# Variants of a minibinder against Lactococcus nucleoside 2-deoxyribosyltransferase

The target was nucleoside 2-deoxyribosyltransferase from Lactococcus.

Target sequence: MKVYLATPMNGKSIEEIKEKIADFASLLANKGIDFFNPFLETVAKDNAADGIVKDKRPIEMLCNSARYIEDCDGVIVIGSREEFKQSKGCQIEAMIAALYDKDCYLYDGNEFKRFKSIELKFGVEK

Starting binder sequence: LSELDQEALSRLEATVDEAKRTGDTDSFSLDREDAARLVVLVMKIEAGVPMAPAVIRLIYSIFVFLVDVMLELPNMTLEEVDRDFFNPN

Co-folded model of the target and the binder:
């Protein structure tokens, strides 16, 4: 099993984001579950200069990472409800999960929430 | 904004308005192609593609409503997530 880890990044330090990922990665390691995290693969390499994450090309970065959702069994957003509601990137990733029938969860460091599935239909007459 | 985009937004707006009117967010459904177009439009706005302010407001009002619906679920324990996702036997 492999999970896509989405992290709200705006206005956070690189170390804060790395700590949240590391904490959750320990939980997955104890279960023998692999993960993909776009921050570790792309954003952290490009945004180190001032210690605060700033998305210079957010859609390019999102496209480069979101294609891997197809290869994962589900999406987990690591952050609070408020952080998720302030992150268009994470909201887009959650909606893409719905489009590809992937389960999606929010983990705030203590509790999980399952995102409600919105029924999507093929071939609705237009 | 293409004619197909405008038609998709019109259908999505009608669906969202009905769900708001009835308060029923459990059983409404969306056309998958319409939902995909909405996501692309949100991405274009975030990338700085110019759009009329009224169109931007419409796109975000629909998108934000759908996100809020997705967040209605109660908390889950790790045991429930293990059963439903990590270790479904």
């Amino acid at each position: 099993m492999k999970v896509y880890l989405a992290t709200p990044m705006n206005g956070k330090s690189i170390e804060e984001i790395k700590e949240k990922i590391a904490d959750f990665a320990s939980l997955l390691a104890n279960k023998g579950i692999d993960f993909f995290n776009p921050f570790l693969e792309t954003v952290a390499k490009d945004n180190a200069a001032d210690g605060i994450v700033k998305d210079k090309r957010p859609i390019e970065m999102l496209c480069n990472s979101a294609r891997y959702i197809e290869d994962c069994d589900g999406v987990i957003v690591i952050g609070s409800r408020e952080e998720f509601k302030q992150s268009k990137g994470c909201q887009i990733e959650a909606m893409i999960a719905a489009l590809y029938d992937k389960d999606c969860y929010l983990y705030d460091g203590n509790e999980f929430k399952r995102f409600k599935s919105i029924e999507l239909k093929f071939g609705v007459e237009k | 904004l293409s004619e197909l985009d405008q038609e998709a937004l019109s259908r999505l707006e009608a669906t969202v308005d009905e769900a708001k009117r009835t308060g029923d967010t459990d059983s409404f459904s969306l056309d998958r192609e319409d939902a995909a177009r909405l996501v692309v439009l949100v991405m274009k706005i975030e990338a700085g593609v110019p759009m009329a302010p009224a169109v931007i407001r419409l796109i975000y009002s629909i998108f934000v409503f759908l996100v809020d619906v997705m967040l209605e679920l109660p908390n889950m324990t790790l045991e429930e997530v293990d059963r439903d996702f990590f270790n479904p036997n």

All structures and outcomes were computed by structure prediction, and none was confirmed by experiment.

## Asparagine 75 to proline

Following the swap of asparagine 75 to proline, the complex showed essentially unchanged predicted binding. In a binder loop, Asn75 had hydrogen-bonded to target Glu111 and rested against Lys113, whereas proline only lay against Glu111. Binder Arg32 also lost its salt bridge to target Asp101. Neither polar link appeared essential, and the starting design remained the template for the next swap.

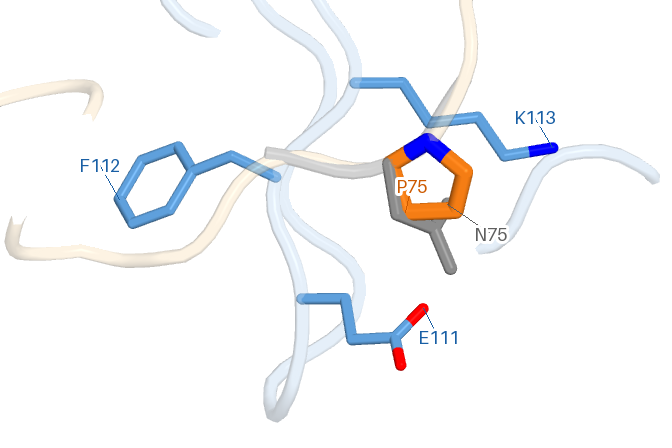
Asparagine 75 (gray) to proline (orange), with target Glu111, Phe112 and Lys113 in blue. The close-ups each come from a single predicted structure, whose polar contacts are dashed; the discussion ignores those that don't recur across predictions.

## Leucine 73 to glycine

Upon changing leucine 73 to glycine, the complex was predicted to form more readily. This loop residue gave up its contacts with target Arg114 and Phe115 and made a backbone hydrogen bond to target Lys113. Binder Leu71 and Asn75 also gained hydrogen bonds to that lysine, and binder Pro74 settled against target Arg114, although binder Met76 lost its packing against target Phe112. Glycine's flexibility may have let the loop fit the target strand more closely. This variant became the template.

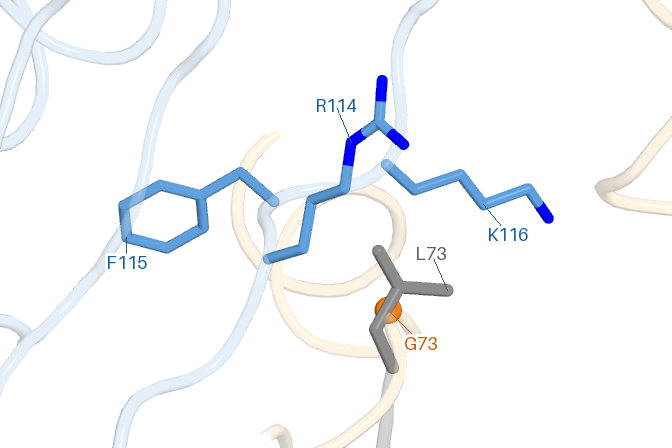
Leucine 73 to glycine, with target Arg114, Phe115 and Lys116.

## Methionine 43 to leucine

The sequence containing methionine 43 to leucine was modelled to bind about as tightly as the template, which was kept. From the binder's second helix, leucine retained methionine's contacts with target Leu62 and Ile92 and added Ile59. This aliphatic patch seemed to accept either hydrophobic side chain.

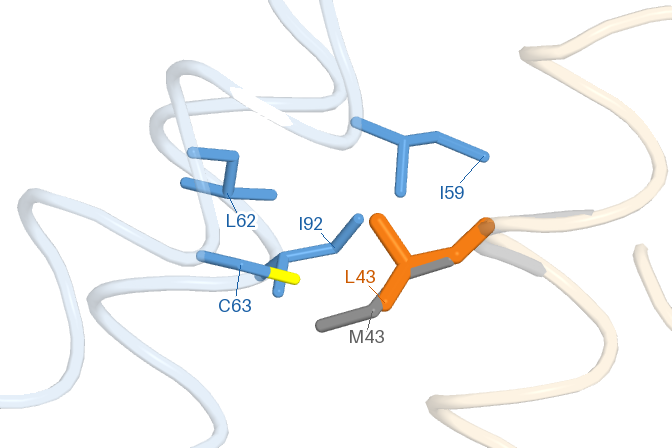
Methionine 43 to leucine, with target Ile59, Leu62, Cys63 and Ile92.

## Methionine 76 to phenylalanine

The prediction was that methionine 76 to phenylalanine left binding much the same. Both loop residues lay against target Arg114 and shared a backbone hydrogen bond with target Phe112, while several contacts shifted elsewhere. The ring found no new partner, which may explain the lack of benefit, and the swap was dropped.

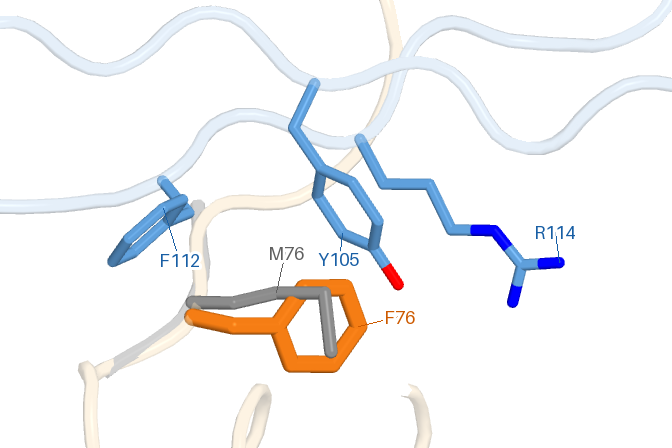
Methionine 76 to phenylalanine, with target Tyr105, Phe112 and Arg114.

## Aspartate 34 to tyrosine

After the swap of aspartate 34 to tyrosine, the binder's computed affinity was on a par with the template's. Neither side chain at this second-helix position touched the target consistently, so the change in charge and size probably had little to act on. The template was retained.

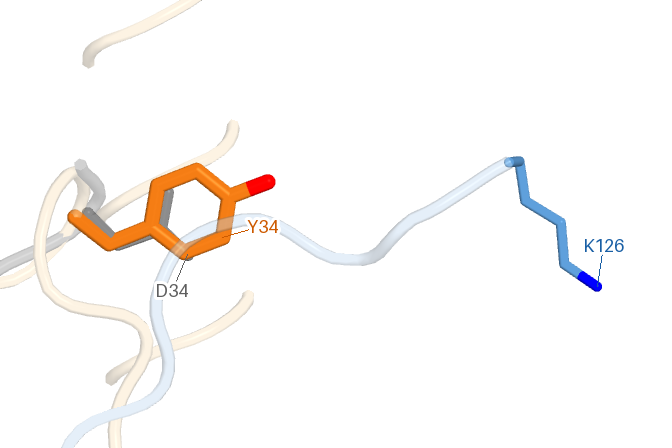
Aspartate 34 to tyrosine, with target Lys126.

## Methionine 70 to leucine

Methionine 70 to leucine was probably indistinguishable from the template in predicted binding. In the binder's third helix, both residues touched target Ala94, Met95, Phe115 and Ile118 and made a backbone hydrogen bond with Lys116. Leucine appeared to fill this hydrophobic site adequately, despite some lost contacts elsewhere, but was not carried forward.

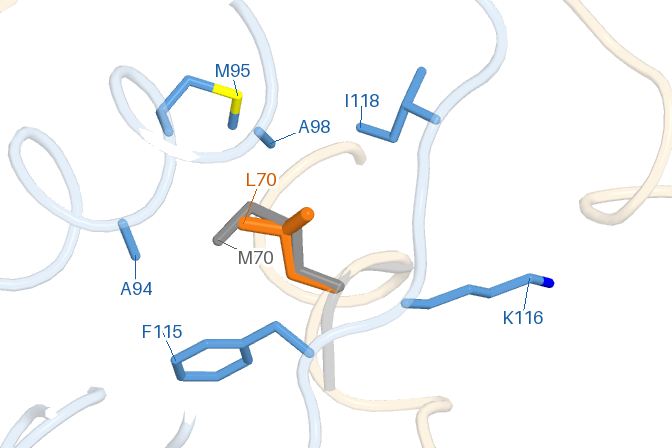
Methionine 70 to leucine, with target Ala94, Met95, Ala98, Phe115, Lys116 and Ile118.

## Phenylalanine 86 to histidine

Following the swap of phenylalanine 86 to histidine, the complex showed little change in predicted binding. Phe86, in the binder's fourth helix, had nestled among target Leu28, Lys31, Ile33 and Ile76, whereas the more polar histidine only grazed target Met1. New contacts elsewhere included a hydrogen bond from binder Asp84 to target Tyr105, but they did not clearly explain why leaving the pocket was tolerated. The template stayed as it was.

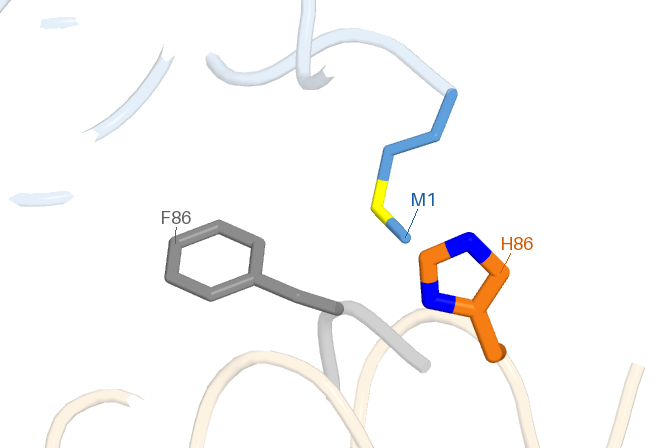
Phenylalanine 86 to histidine, with target Met1 and the old binder laid onto the new pose.

## Leucine 71 to proline

Upon changing leucine 71 to proline, the complex was predicted to form far less readily. Near the end of the binder's third helix, leucine had contacted target Arg81, Phe84, Lys85 and Phe115. Proline lost the Lys85 contact and the backbone hydrogen bond to target Lys113, and binder Ser29, Arg32 and Val42 also lost contacts. Because proline lacks an amide hydrogen and restricts the backbone, it may have distorted the helix end and the adjoining loop. The swap was rejected.

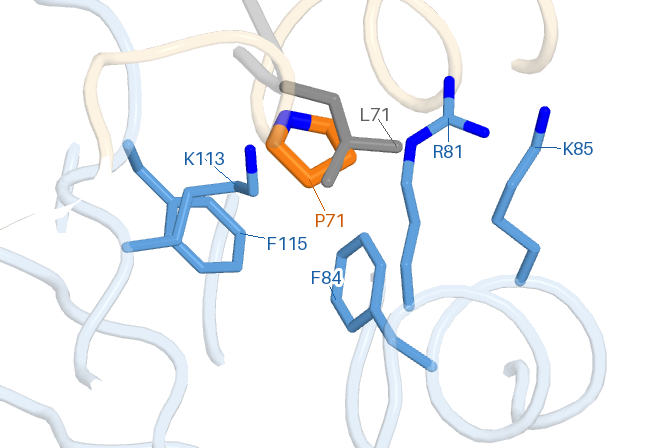
Leucine 71 to proline, with target Arg81, Phe84, Lys85, Lys113 and Phe115.

## Aspartate 26 to tyrosine

The sequence containing aspartate 26 to tyrosine bound with about the same modelled tightness as the template. In this binder loop, a salt bridge to target Lys116 gave way to packing against the same lysine, and binder Asp31 gained packing against target Val124. The negative charge seemed dispensable, but tyrosine offered no advantage and was not kept.

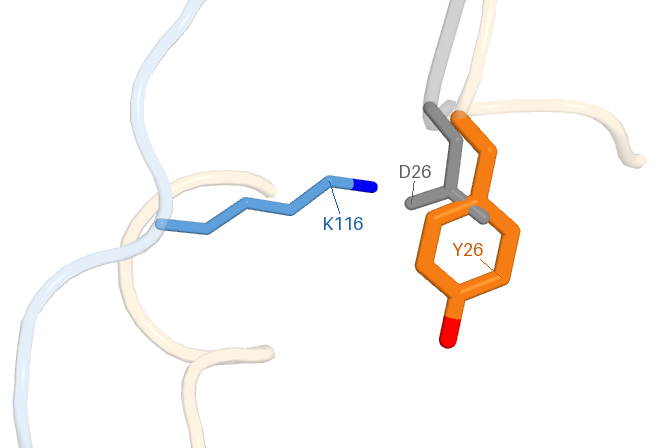
Aspartate 26 to tyrosine, with target Lys116.

## Glutamate 46 to serine

The calculation suggested that glutamate 46 to serine left binding about the same. Glutamate, in the second helix, had leaned on target Lys88 without forming a salt bridge, and the shorter serine scarcely reached it. That contact probably contributed little, and the template was retained.

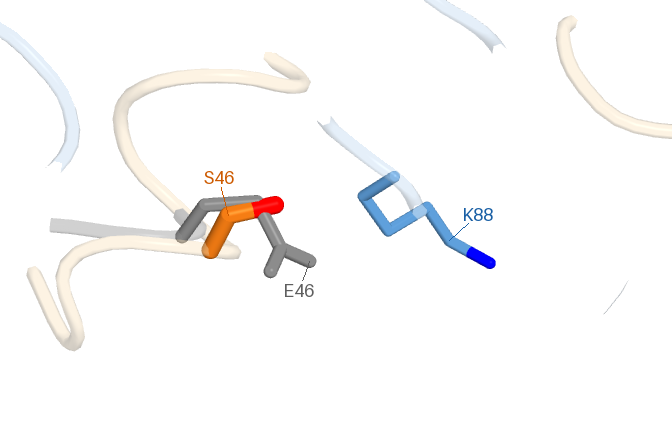
Glutamate 46 to serine, with target Lys88.

## Valine 81 to isoleucine

After the swap of valine 81 to isoleucine, the binder was expected to roughly match the template in affinity. Both fourth-helix residues sat against target Tyr105 and Phe112. The extra carbon reached no new partner, suggesting that valine already sufficed for this aromatic surface, and valine was kept.

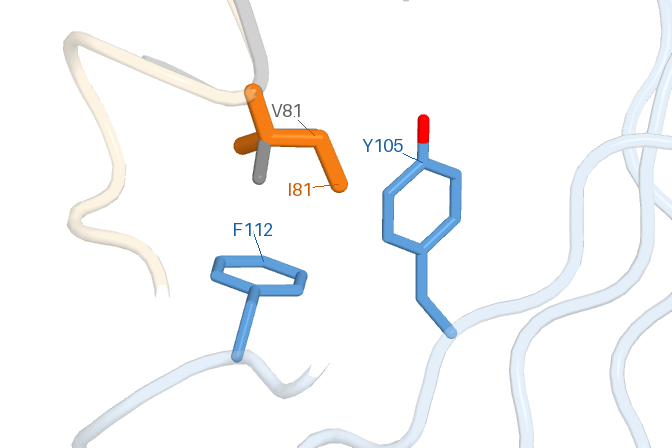
Valine 81 to isoleucine, with target Tyr105 and Phe112.

## Alanine 35 to valine

Alanine 35 to valine gave a variant predicted to bind more tightly than the template. Alanine, in the second helix, had only brushed target Leu99 and Leu120, whereas valine packed against both and against Met95. Nearby, binder Arg32 gained a hydrogen bond to the backbone of target Leu120, and binder Asp31 and Ala36 settled against target Val124 and Leu99, respectively. The larger side chain probably filled a gap in a hydrophobic patch. This variant, which also carried Gly73, became the template.

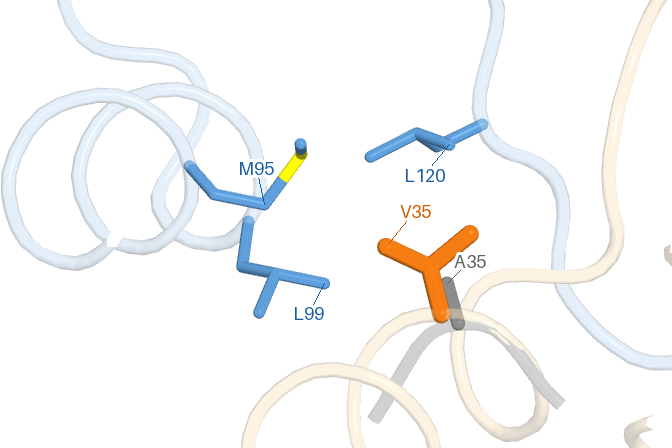
Alanine 35 to valine, with target Met95, Leu99 and Leu120.

## Valine 64 to asparagine

Following the swap of valine 64 to asparagine, the complex showed computed binding similar to that of the new template. Valine, in the third helix, had no consistent target contact, while asparagine hydrogen-bonded to target Lys88. Such a bond may have merely replaced bonds to water, and the swap was not adopted.

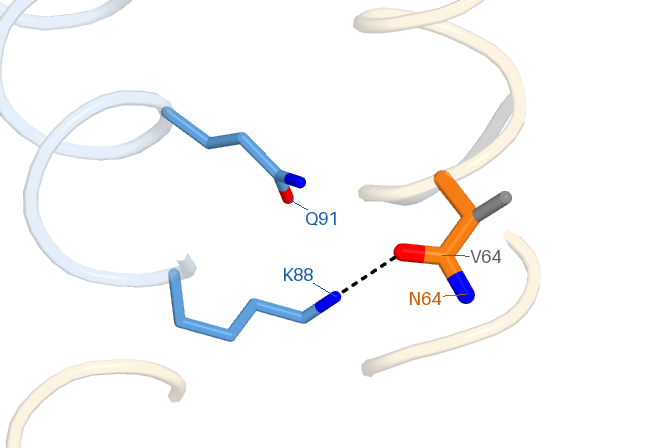
Valine 64 to asparagine, with target Lys88 and Gln91.

## Proline 74 to aspartate

Upon changing proline 74 to aspartate, the complex was predicted to form about as readily. The loop kept its backbone hydrogen bond with target Arg114, but aspartate lost proline's packing against that arginine and formed no salt bridge with it. The backbone seemed to matter more here than the side chain. The template was unchanged.

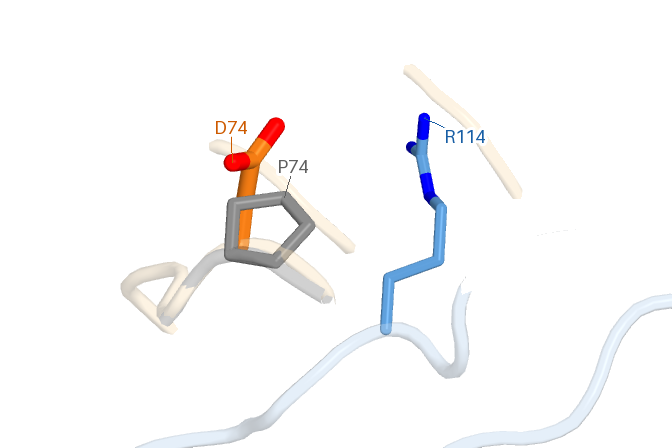
Proline 74 to aspartate, with target Arg114.

## Aspartate 26 to glutamate

The sequence containing aspartate 26 to glutamate was modelled to bind with essentially unchanged tightness. The longer acid preserved the salt bridge to target Lys116, although binder Phe28, Leu30 and Asp31 lost some packing. Together with the tyrosine variant, this suggested a tolerant position, and aspartate was kept.

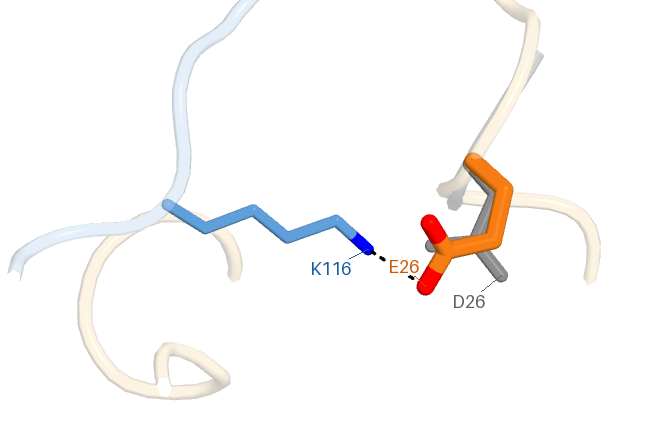
Aspartate 26 to glutamate, with target Lys116.

## Phenylalanine 86 to tyrosine

The prediction was that phenylalanine 86 to tyrosine weakened binding. Tyrosine left the pocket formed by target Leu28, Lys31, Ile33 and Ile76 and only skimmed target Met1, perhaps because its hydroxyl suited that largely nonpolar site poorly. Histidine had left the same pocket without a predicted penalty, however, so these contacts did not explain the difference in outcome. The swap was rejected.

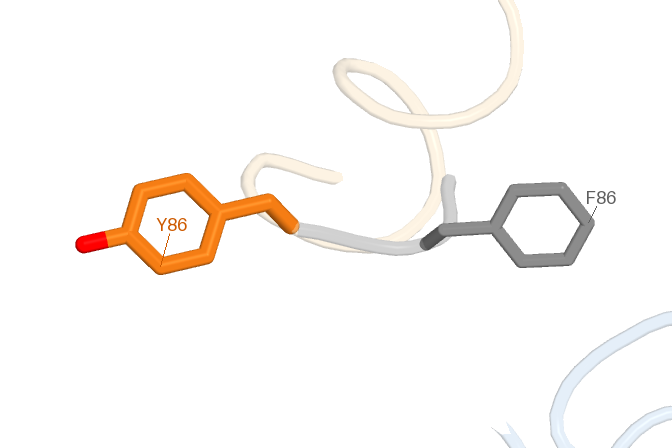
Phenylalanine 86 to tyrosine, with the old binder laid onto the new pose and no target residue close enough to be drawn.

## Final design and predicted preferences

The best variant combined leucine 73 to glycine with alanine 35 to valine. Its interface was modelled with confidence, and its predicted binding was far better than that of the starting design.

Final binder sequence: LSELDQEALSRLEATVDEAKRTGDTDSFSLDREDVARLVVLVMKIEAGVPMAPAVIRLIYSIFVFLVDVMLEGPNMTLEEVDRDFFNPN

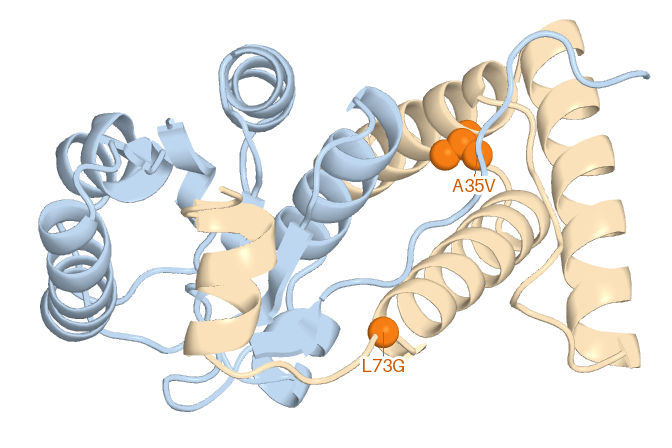
The final complex, with the target in pale blue, the binder in pale orange and side chains that differ from the start as orange spheres.

The predictions favored a hydrophobic helical face against the target surface around Phe84, Ile92, Met95 and Leu99. On the binder, this meant valine over alanine at position 35, leucine at 71, and either methionine or leucine at 43 and 70. Binder Phe63 and Phe85 also made broad contacts but were never varied. In the fourth helix, valine or isoleucine suited position 81, and only phenylalanine among the residues tried at 86 occupied the target pocket, although histidine fared about as well.

Along target residues 112 to 121, the models favored backbone hydrogen bonding, supplied by binder Leu30, Arg32 and much of the stretch from Met70 to Met76, with glycine preferred over leucine at 73. The swaps at binder positions 26, 34, 46, 64, 74, 75 and 76 made little difference, even where they added or removed a polar contact. The predictions argued against tyrosine at binder position 86 and, most strongly, against proline at 71.